Q: The target is a UPAR/Ly6 domain-containing protein from Opisthorchiidae: MIILILTTLLFAAIAAEEEERPKFDCYHTHDINFNKDTASVHPNCDHCIYEETVDDGKVVAVSRMCVGKQCVSYEHVFDGYGQNRICCSGDLCNVDKDTASNHFAAEDAVE

The starting antibody Fv, numbered sequentially along each chain: VH: QVQLVQSGAEVKKPGASVKVSCKASGYTFKSYMMHWVRQAPGQGLEWMGYISPSTGYTKYNEKFKGKATMTSDTSASTAYMELSSLRSDDTAVYYCARIGYYSQALAYWGQGTTVTVSS VL: DIVMTQSPSTLSASVGDRVTITCKASQSIYILLAWYQQKPGKAPKLLISDADDLESGVPSRFSGSGSGTEFTLTISSLQPDDFATYFCQQYLIFLYTFGQGTKLEIK

The two are predicted to dock like this:
Amino acid sequence: MIILILTTLLFAAIAAEEEERPKFDCYHTHDINFNKDTASVHPNCDHCIYEETVDDGKVVAVSRMCVGKQCVSYEHVFDGYGQNRICCSGDLCNVDKDTASNHFAAEDAVE
Amino acid sequence: QVQLVQSGAEVKKPGASVKVSCKASGYTFKSYMMHWVRQAPGQGLEWMGYISPSTGYTKYNEKFKGKATMTSDTSASTAYMELSSLRSDDTAVYYCARIGYYSQALAYWGQGTTVTVSS
Amino acid sequence: DIVMTQSPSTLSASVGDRVTITCKASQSIYILLAWYQQKPGKAPKLLISDADDLESGVPSRFSGSGSGTEFTLTISSLQPDDFATYFCQQYLIFLYTFGQGTKLEIK
């Protein structure tokens, strides 16, 4: 009971200190030769993007970007042509599709 | 510091072609798409498309498909846009541009290349 | 295509005036909107991204607001250097589109 109360107060104090929007490191590169150990990393991003460009039914490019306070995910591939974007929240979450999907930014609206 | 330096003004006759260059410096050329934007005299800005220097992949605004051909030379850190079968309404300033670091807005612009097509 | 419509097309104002330029999108673009300034013979200059984020080096008299389909650019006290054409631009999806421009002229 005492330990639970202290744990609750500690979480409340941590939450109060982090009123600012959380920031993440993101990979930022459109280079097809992606290497997670050497690729450019941008600090202080509000969101990361992992985006696949599709042409003739195949992924022809992968874009990794650092973006600001609003990121909108979408699937816009028709007849094998277009782009699929995953917005994610978490340090280096845009390393690959699975990691980005697991850290999906469910709420992107700013009003 | 990021710089985009474009080739000089061109005067062409109808039916000719022109190739505009955009030399990039101050960043890793393969890591960013290069965008192209058109502005006809006294008119607004029109997005033409982009090229990925890493893959050669291009995305065109449908209006310019078949008119514009975007290429790049990664070893020269240079993007190119060729306009074919020039008509008088292709007279415009053509800009290359690149996104910024924290948004997809176009933060860096070339000085523009004026292409004049006169009969 | 997402159509961006600016108003007014031309605005006449005096130094020291507060001016507001409006941009409407044909569908929601959330906050994914930029404002550019262009002077004759020059490339566009990015002023504001994400509706209200001032770019580094842009004077604080410039501000942006809005979300969804309606956006504004405000200059709180107009200076001689601010007479130019202003464009909004959306970057929600892979086909960028610009507003038709607003020319800000000296009265």
């Amino acid at each position: 009971m005492i330990i639970l109360i202290l744990t609750t107060l500690l979480f409340a104090a941590i939450a109060a200190e982090e009123e600012e929007r959380p920031k993440f490191d993101c990979y930022h590169t459109h280079d097809i030769n992606f290497n997670k150990d050497t690729a450019s990393v941008h600090p202080n991003c509000d969101h990361c993007i992992y985006e696949e460009t599709v042409d003739d039914g195949k992924v022809v490019a992968v874009s990794r970007m650092c973006v600001g306070k609003q990121c909108v995910s979408y699937e816009h591939v028709f007849d094998g042509y277009g782009q699929n974007r995953i917005c994610c929240s978490g340090d280096l979450c845009n390393v690959d599709k699975d990691t980005a999907s697991n850290h999906f930014a469910a709420e992107d609206a700013v009003e | 510091q990021v710089q985009l330096v474009q080739s000089g003004a061109e005067v062409k006759k109808p039916g000719a072609s022109v190739k505009v260059s955009c030399k990039a410096s101050g960043y890793t050329f393969k890591s960013y798409m290069m965008h192209w934007v058109r502005q006809a005299p006294g008119q607004g800005l029109e997005w033409m498309g982009y090229i990925s220097p890493s893959t050669g992949y291009t995305k065109y605004n449908e209006k310019f498909k078949g008119k514009a051909t975007m290429t790049s030379d990664t070893s020269a850190s240079t993007a190119y846009m060729e306009l074919s079968s020039l008509r008088s309404d292709d007279t415009a300033v053509y800009y290359c541009a690149r996104i910024g670091y924290y948004s997809q807005a176009l933060a860096y612009w070339g000085q523009g290349t004026t292409v004049t097509v006169s009969s | 295509d997402i159509v961006m419509t600016q108003s007014p097309s031309t605005l006449s104002a005096s130094v020291g005036d507060r001016v507001t330029i409006t941009c409407k999108a044909s569908q929601s673009i959330y906050i994914l909107l930029a404002w550019y300034q262009q002077k004759p013979g020059k490339a566009p200059k990015l002023l504001i991204s994400d509706a209200d984020d001032l770019e580094s080096g842009v004077p604080s008299r410039f501000s942006g607001s809005g979300s969804g389909t309606e956006f504004t650019l405000t200059i709180s006290s107009l200076q001689p250097d601010d007479f130019a054409t202003y464009f909004c631009q959306q970057y929600l999806i892979f086909l960028y589109t610009f507003g038709q421009g607003t020319k800000l002229e000296i009265k």

A: Every structure and effect on binding described here comes from computation rather than experiment.

Q: What do VH Met33→Gln and VL Phe94→Lys do?

A: They give a predicted gain and become the baseline. VH 33 still contacts target His30, and VL 94 target Gln83, but the pose shifts and VH Tyr57 gains a hydrogen bond to target Asp55. Polar side chains may suit these polar neighbours, though neither replacement is isolated.

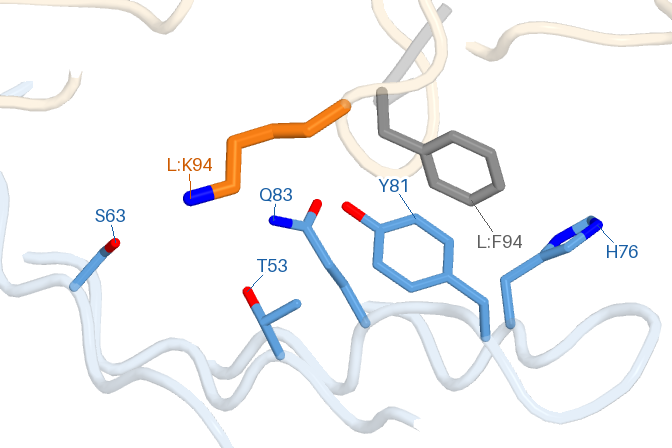
VL Phe94→Lys (old side chain gray, new orange) beside target Ser63, Tyr81 and Gln83 (blue). The close-ups each come from a single predicted structure, whose polar contacts are dashed; the description keeps to bonds found in a majority of the models.

Q: And VH Ser31→Asp, VH Tyr57→Phe and VL Ile93→Leu?

A: The predicted effect is negative. VH Asp31 hydrogen-bonds to target Ser40, but VH Phe57, lacking the hydroxyl, leaves target Asp55 and Val60. VL Leu93 loses packing and a backbone hydrogen bond with target Tyr81.

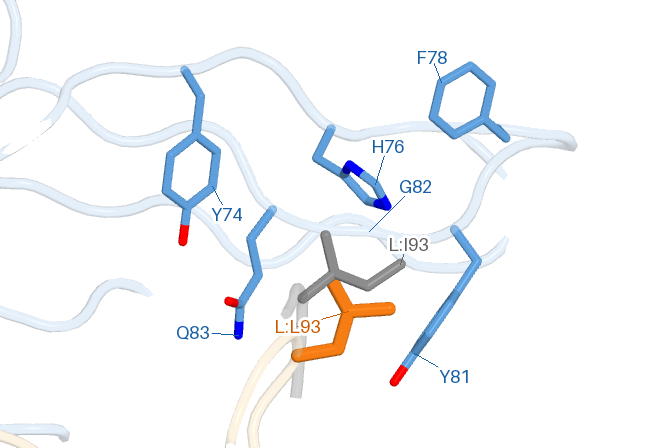
VL Ile93→Leu near target His76, Tyr81 and Gln83.

Q: What about VH Ser54→Gly?

A: A predicted loss. Serine only brushes target Asp31, Ile32 and Asn33, and glycine makes no lasting contact. The contacts explain little; added loop flexibility may be the cost.

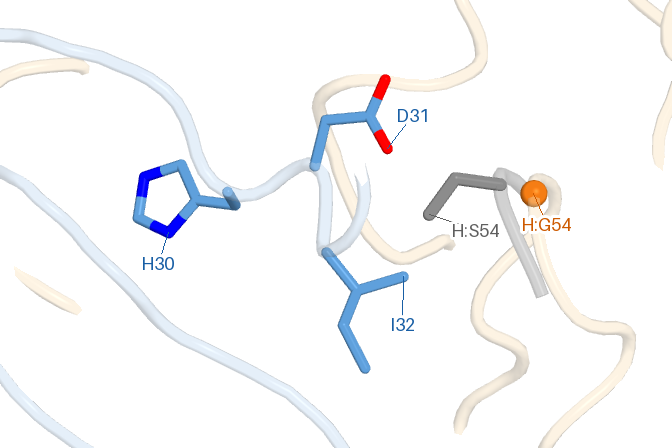
VH Ser54→Gly near target His30, Asp31 and Ile32.

Q: VH Tyr102→Gln?

A: The prediction is essentially unchanged, and the baseline stays. The ring rests against target Cys66, which glutamine only grazes, so that packing seems dispensable.

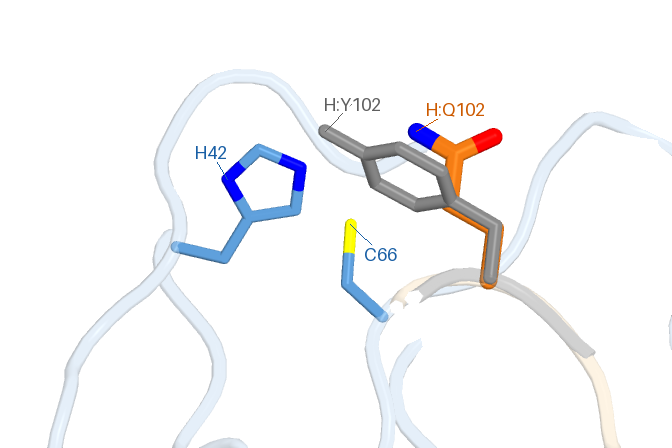
VH Tyr102→Gln near target His42 and Cys66.

Q: How does a candidate with VH Thr55→Ile, VH Tyr102→Trp and VL Ile31→Trp fare?

A: It shows a large predicted loss. In the baseline, VH Tyr102 meets target Cys66, and VL Ile31 meets target Gln70 and Val72. Tryptophans might crowd these sites, but no reliable pose emerges to show it.

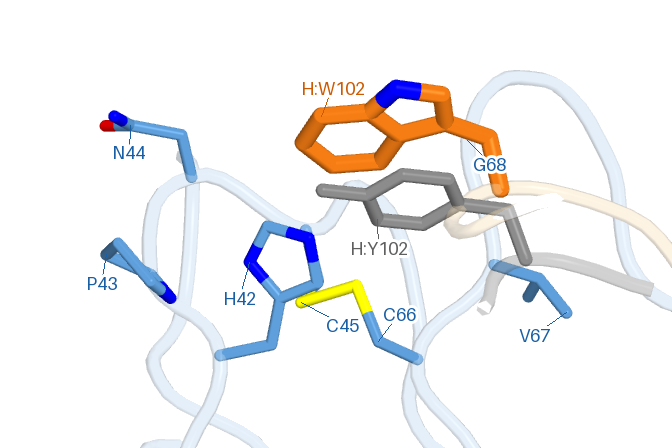
VH Tyr102→Trp near target Pro43, Cys66 and Gly68.

Q: VH Ser31→Arg with VH Ser103→Arg?

A: The predicted effect is strongly negative. VH Ser31 shares a backbone hydrogen bond with target His30, and VH Ser103 skims target Met65. Long, charged arginines may not fit, though the new placement is too uncertain to tell.

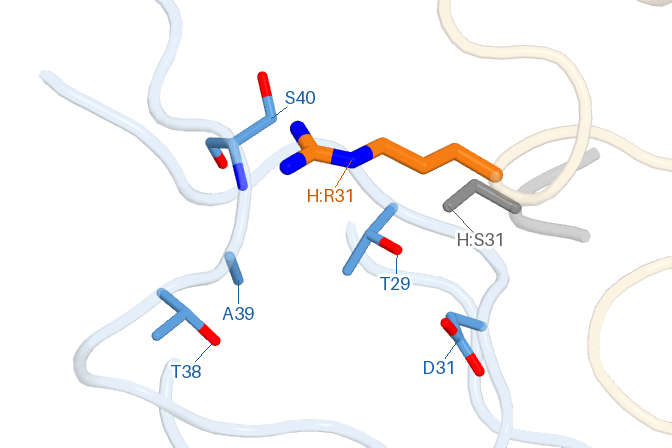
VH Ser31→Arg near target Thr29, Asp31 and Ser40.

Q: VH Tyr102→Ala, VH Ser103→Tyr and VL Leu95→Met?

A: Another large predicted loss, with no trustworthy pose. The original residues lie by target Cys66, Met65 and Tyr81, respectively. Both candidates that enlarge VH Ser103 fare badly, suggesting limited room, but each carries other replacements.

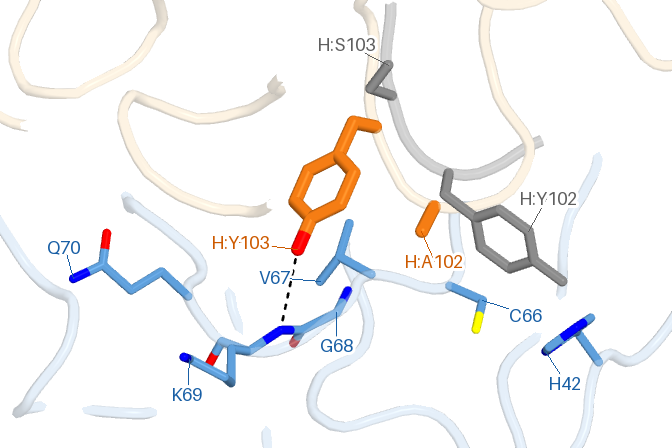
VH Tyr102→Ala and Ser103→Tyr near target Cys66, Gly68 and Gln70.

Q: What about Ser31→Asp, Ser52→Asn and Thr55→Ile, all in VH?

A: The predicted effect is positive, and all three join the baseline. VH Asp31 trades a backbone hydrogen bond with target His30 for a bond to target Ser40. VH Asn52 bonds to the His30 backbone, where serine had no stable contact. VH Ile55 packs against target Asp31 and Ala61, whereas threonine only grazed target Ile32. Elsewhere, VL Lys94 gains a salt bridge to target Glu51. Slightly longer reach may help, but no single replacement can take the credit.

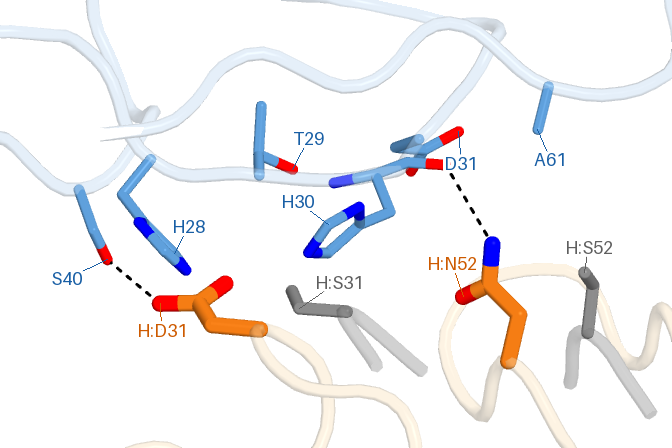
VH Ser31→Asp and Ser52→Asn near target Thr29, His30 and Ser40.

Q: VH Tyr50→Val?

A: The predicted loss is large. Tyrosine only lightly touches target Tyr81, yet with valine that contact disappears, as does the backbone hydrogen bond from VL Ile93 to the same residue. The ring may brace the surrounding interface.

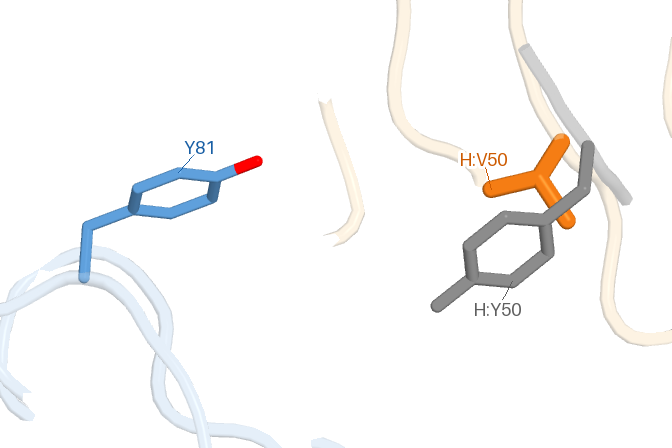
VH Tyr50→Val near target Tyr81.

Q: And Ile31→Ala, Tyr91→Thr and Ile93→Leu in VL?

A: Together they bring a predicted loss. VL Ala31 keeps target Gln70 but loses Val72, and VL Leu93 gives up target Tyr81, Gly82 and Gln83. Neither residue at VL 91 makes steady contact. Thinner packing is a plausible cause.

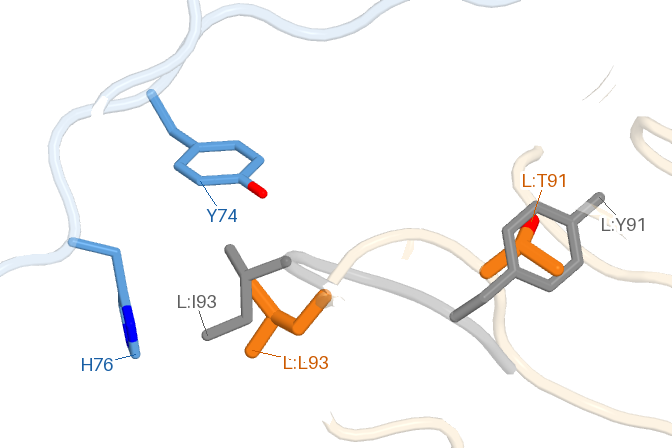
VL Ile93→Leu and Tyr91→Thr near target Tyr74 and His76, with the old binder overlaid on the new pose.

Q: VH Lys59→Trp, VL Ile31→Leu and VL Leu32→Phe?

A: This candidate's predicted effect is negative. VH Trp59 spreads beyond target Tyr81 to Thr53, Gly82 and Gln83, but the pose shifts: VL Leu31 loses target Val72, and VL Phe32 leaves target Tyr74 for Gln70, Cys71 and Val72. The bigger rings may displace useful packing.

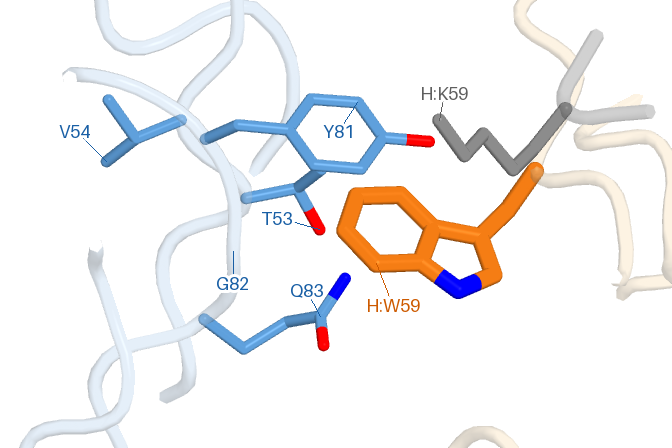
VH Lys59→Trp near target Thr53, Tyr81 and Gln83.

Q: What do VH Tyr57→Phe and VL Ile93→Leu do on this baseline?

A: They cause a large predicted loss. Again VH 57 loses target Asp55 and Val60, and VL 93 loses target Tyr81. The hydroxyl, isoleucine's branching or both may matter; neither is changed alone.

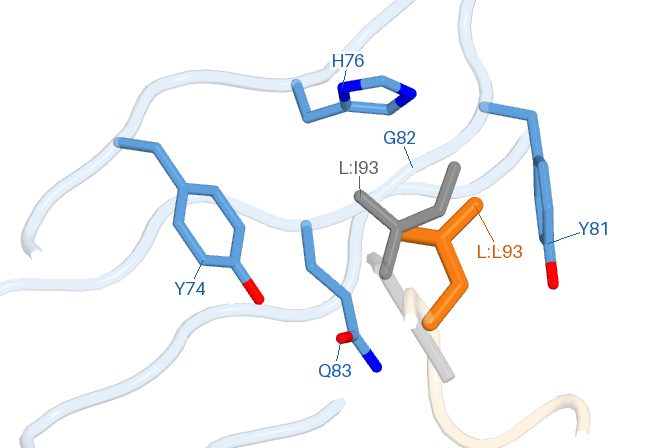
VL Ile93→Leu near target Tyr74, His76 and Tyr81.

Q: Tyr32→Leu, Asn52→Glu and Tyr101→Leu in VH?

A: The predicted effect is sharply negative. VH 32 loses its hydrogen bond to target His42, while VH 52 and VH 101 lose theirs to the target backbone at His30 and Pro43. All three new side chains make only glancing contact, and leucine has no hydroxyl to stand in for tyrosine's.

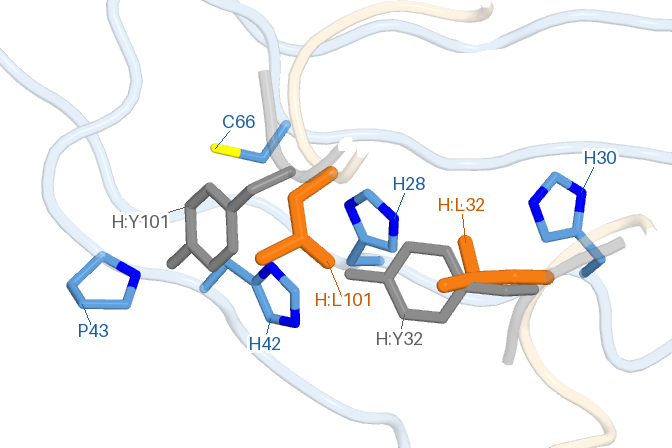
VH Tyr101→Leu and Tyr32→Leu near target His28, His42 and Pro43.

Q: VH Gln33→Pro with VH Gln104→Leu?

A: A large predicted loss follows. Packing against target His30 and Met65 survives, but the glutamines' hydrogen bonds to target His30 and Arg85 vanish. Nonpolar contact seems insufficient here, and proline may also strain the backbone.

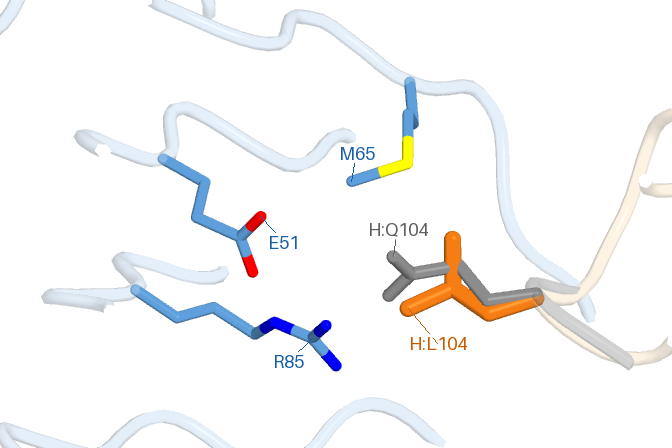
VH Gln104→Leu near target Glu51, Met65 and Arg85.

Q: VH Ile99→Glu?

A: It yields a predicted gain and enters the baseline. Isoleucine hardly reaches target His30, whereas glutamate packs against it and hydrogen-bonds to both target His28 and His30. A carboxylate likely suits these histidines because their rings can donate hydrogen bonds. VH Asp31 also gains a bond to target Thr29, although VL Asp53 loses its salt bridge to target Lys69.

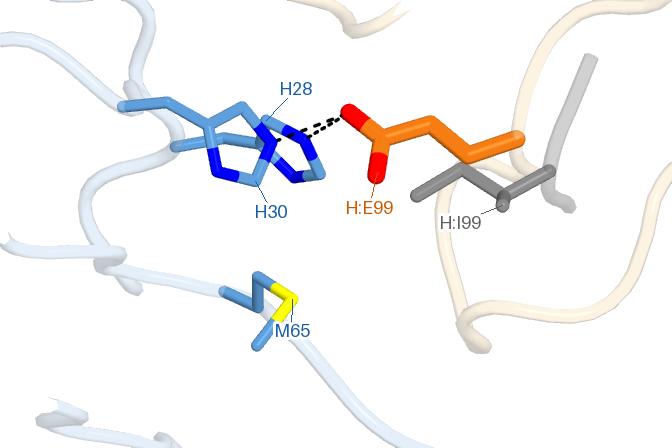
VH Ile99→Glu near target His28, His30 and Met65.

Q: Which design is best overall?

A: The one carrying VH Ser31→Asp, Met33→Gln, Ser52→Asn, Thr55→Ile and Ile99→Glu, plus VL Phe94→Lys. Its predicted gain over the start is large, and its interface is confidently modelled: VH: QVQLVQSGAEVKKPGASVKVSCKASGYTFKDYQMHWVRQAPGQGLEWMGYINPSIGYTKYNEKFKGKATMTSDTSASTAYMELSSLRSDDTAVYYCAREGYYSQALAYWGQGTTVTVSS VL: DIVMTQSPSTLSASVGDRVTITCKASQSIYILLAWYQQKPGKAPKLLISDADDLESGVPSRFSGSGSGTEFTLTISSLQPDDFATYFCQQYLIKLYTFGQGTKLEIK

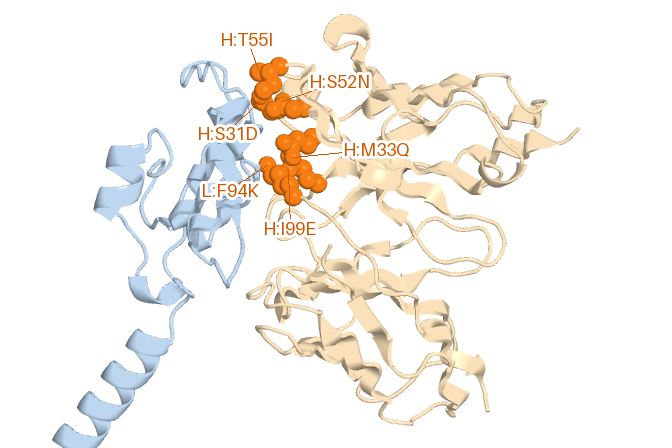
The final complex, with the target pale blue, the binder pale orange and changed side chains as orange spheres.

Q: What does this target want from a binder?

A: The predictions favor hydrogen-bonding partners around target His28, His30, Ser40 and His42: VH Asp31, Tyr32, Gln33, Asn52 and Glu99, with VH Tyr101 packing alongside. Among the retained replacements, only VH Glu99 shows its benefit alone. They also favor VH Tyr57 at target Asp55, VH Gln104 at target Arg85 and VL Lys94 at target Glu51.

For packing, they favor isoleucines: VH 55 at target Ala61, VL 31 at target Val72 and VL 93 at target Tyr81. VH Tyr50 and Ser54 are worth keeping despite modest contact, while VH 102 tolerates glutamine. On the evidence of combined replacements, they disfavor stripping hydrogen-bonding groups from the polar contacts, or putting very bulky side chains at VH 31, VH 103 or VL 31.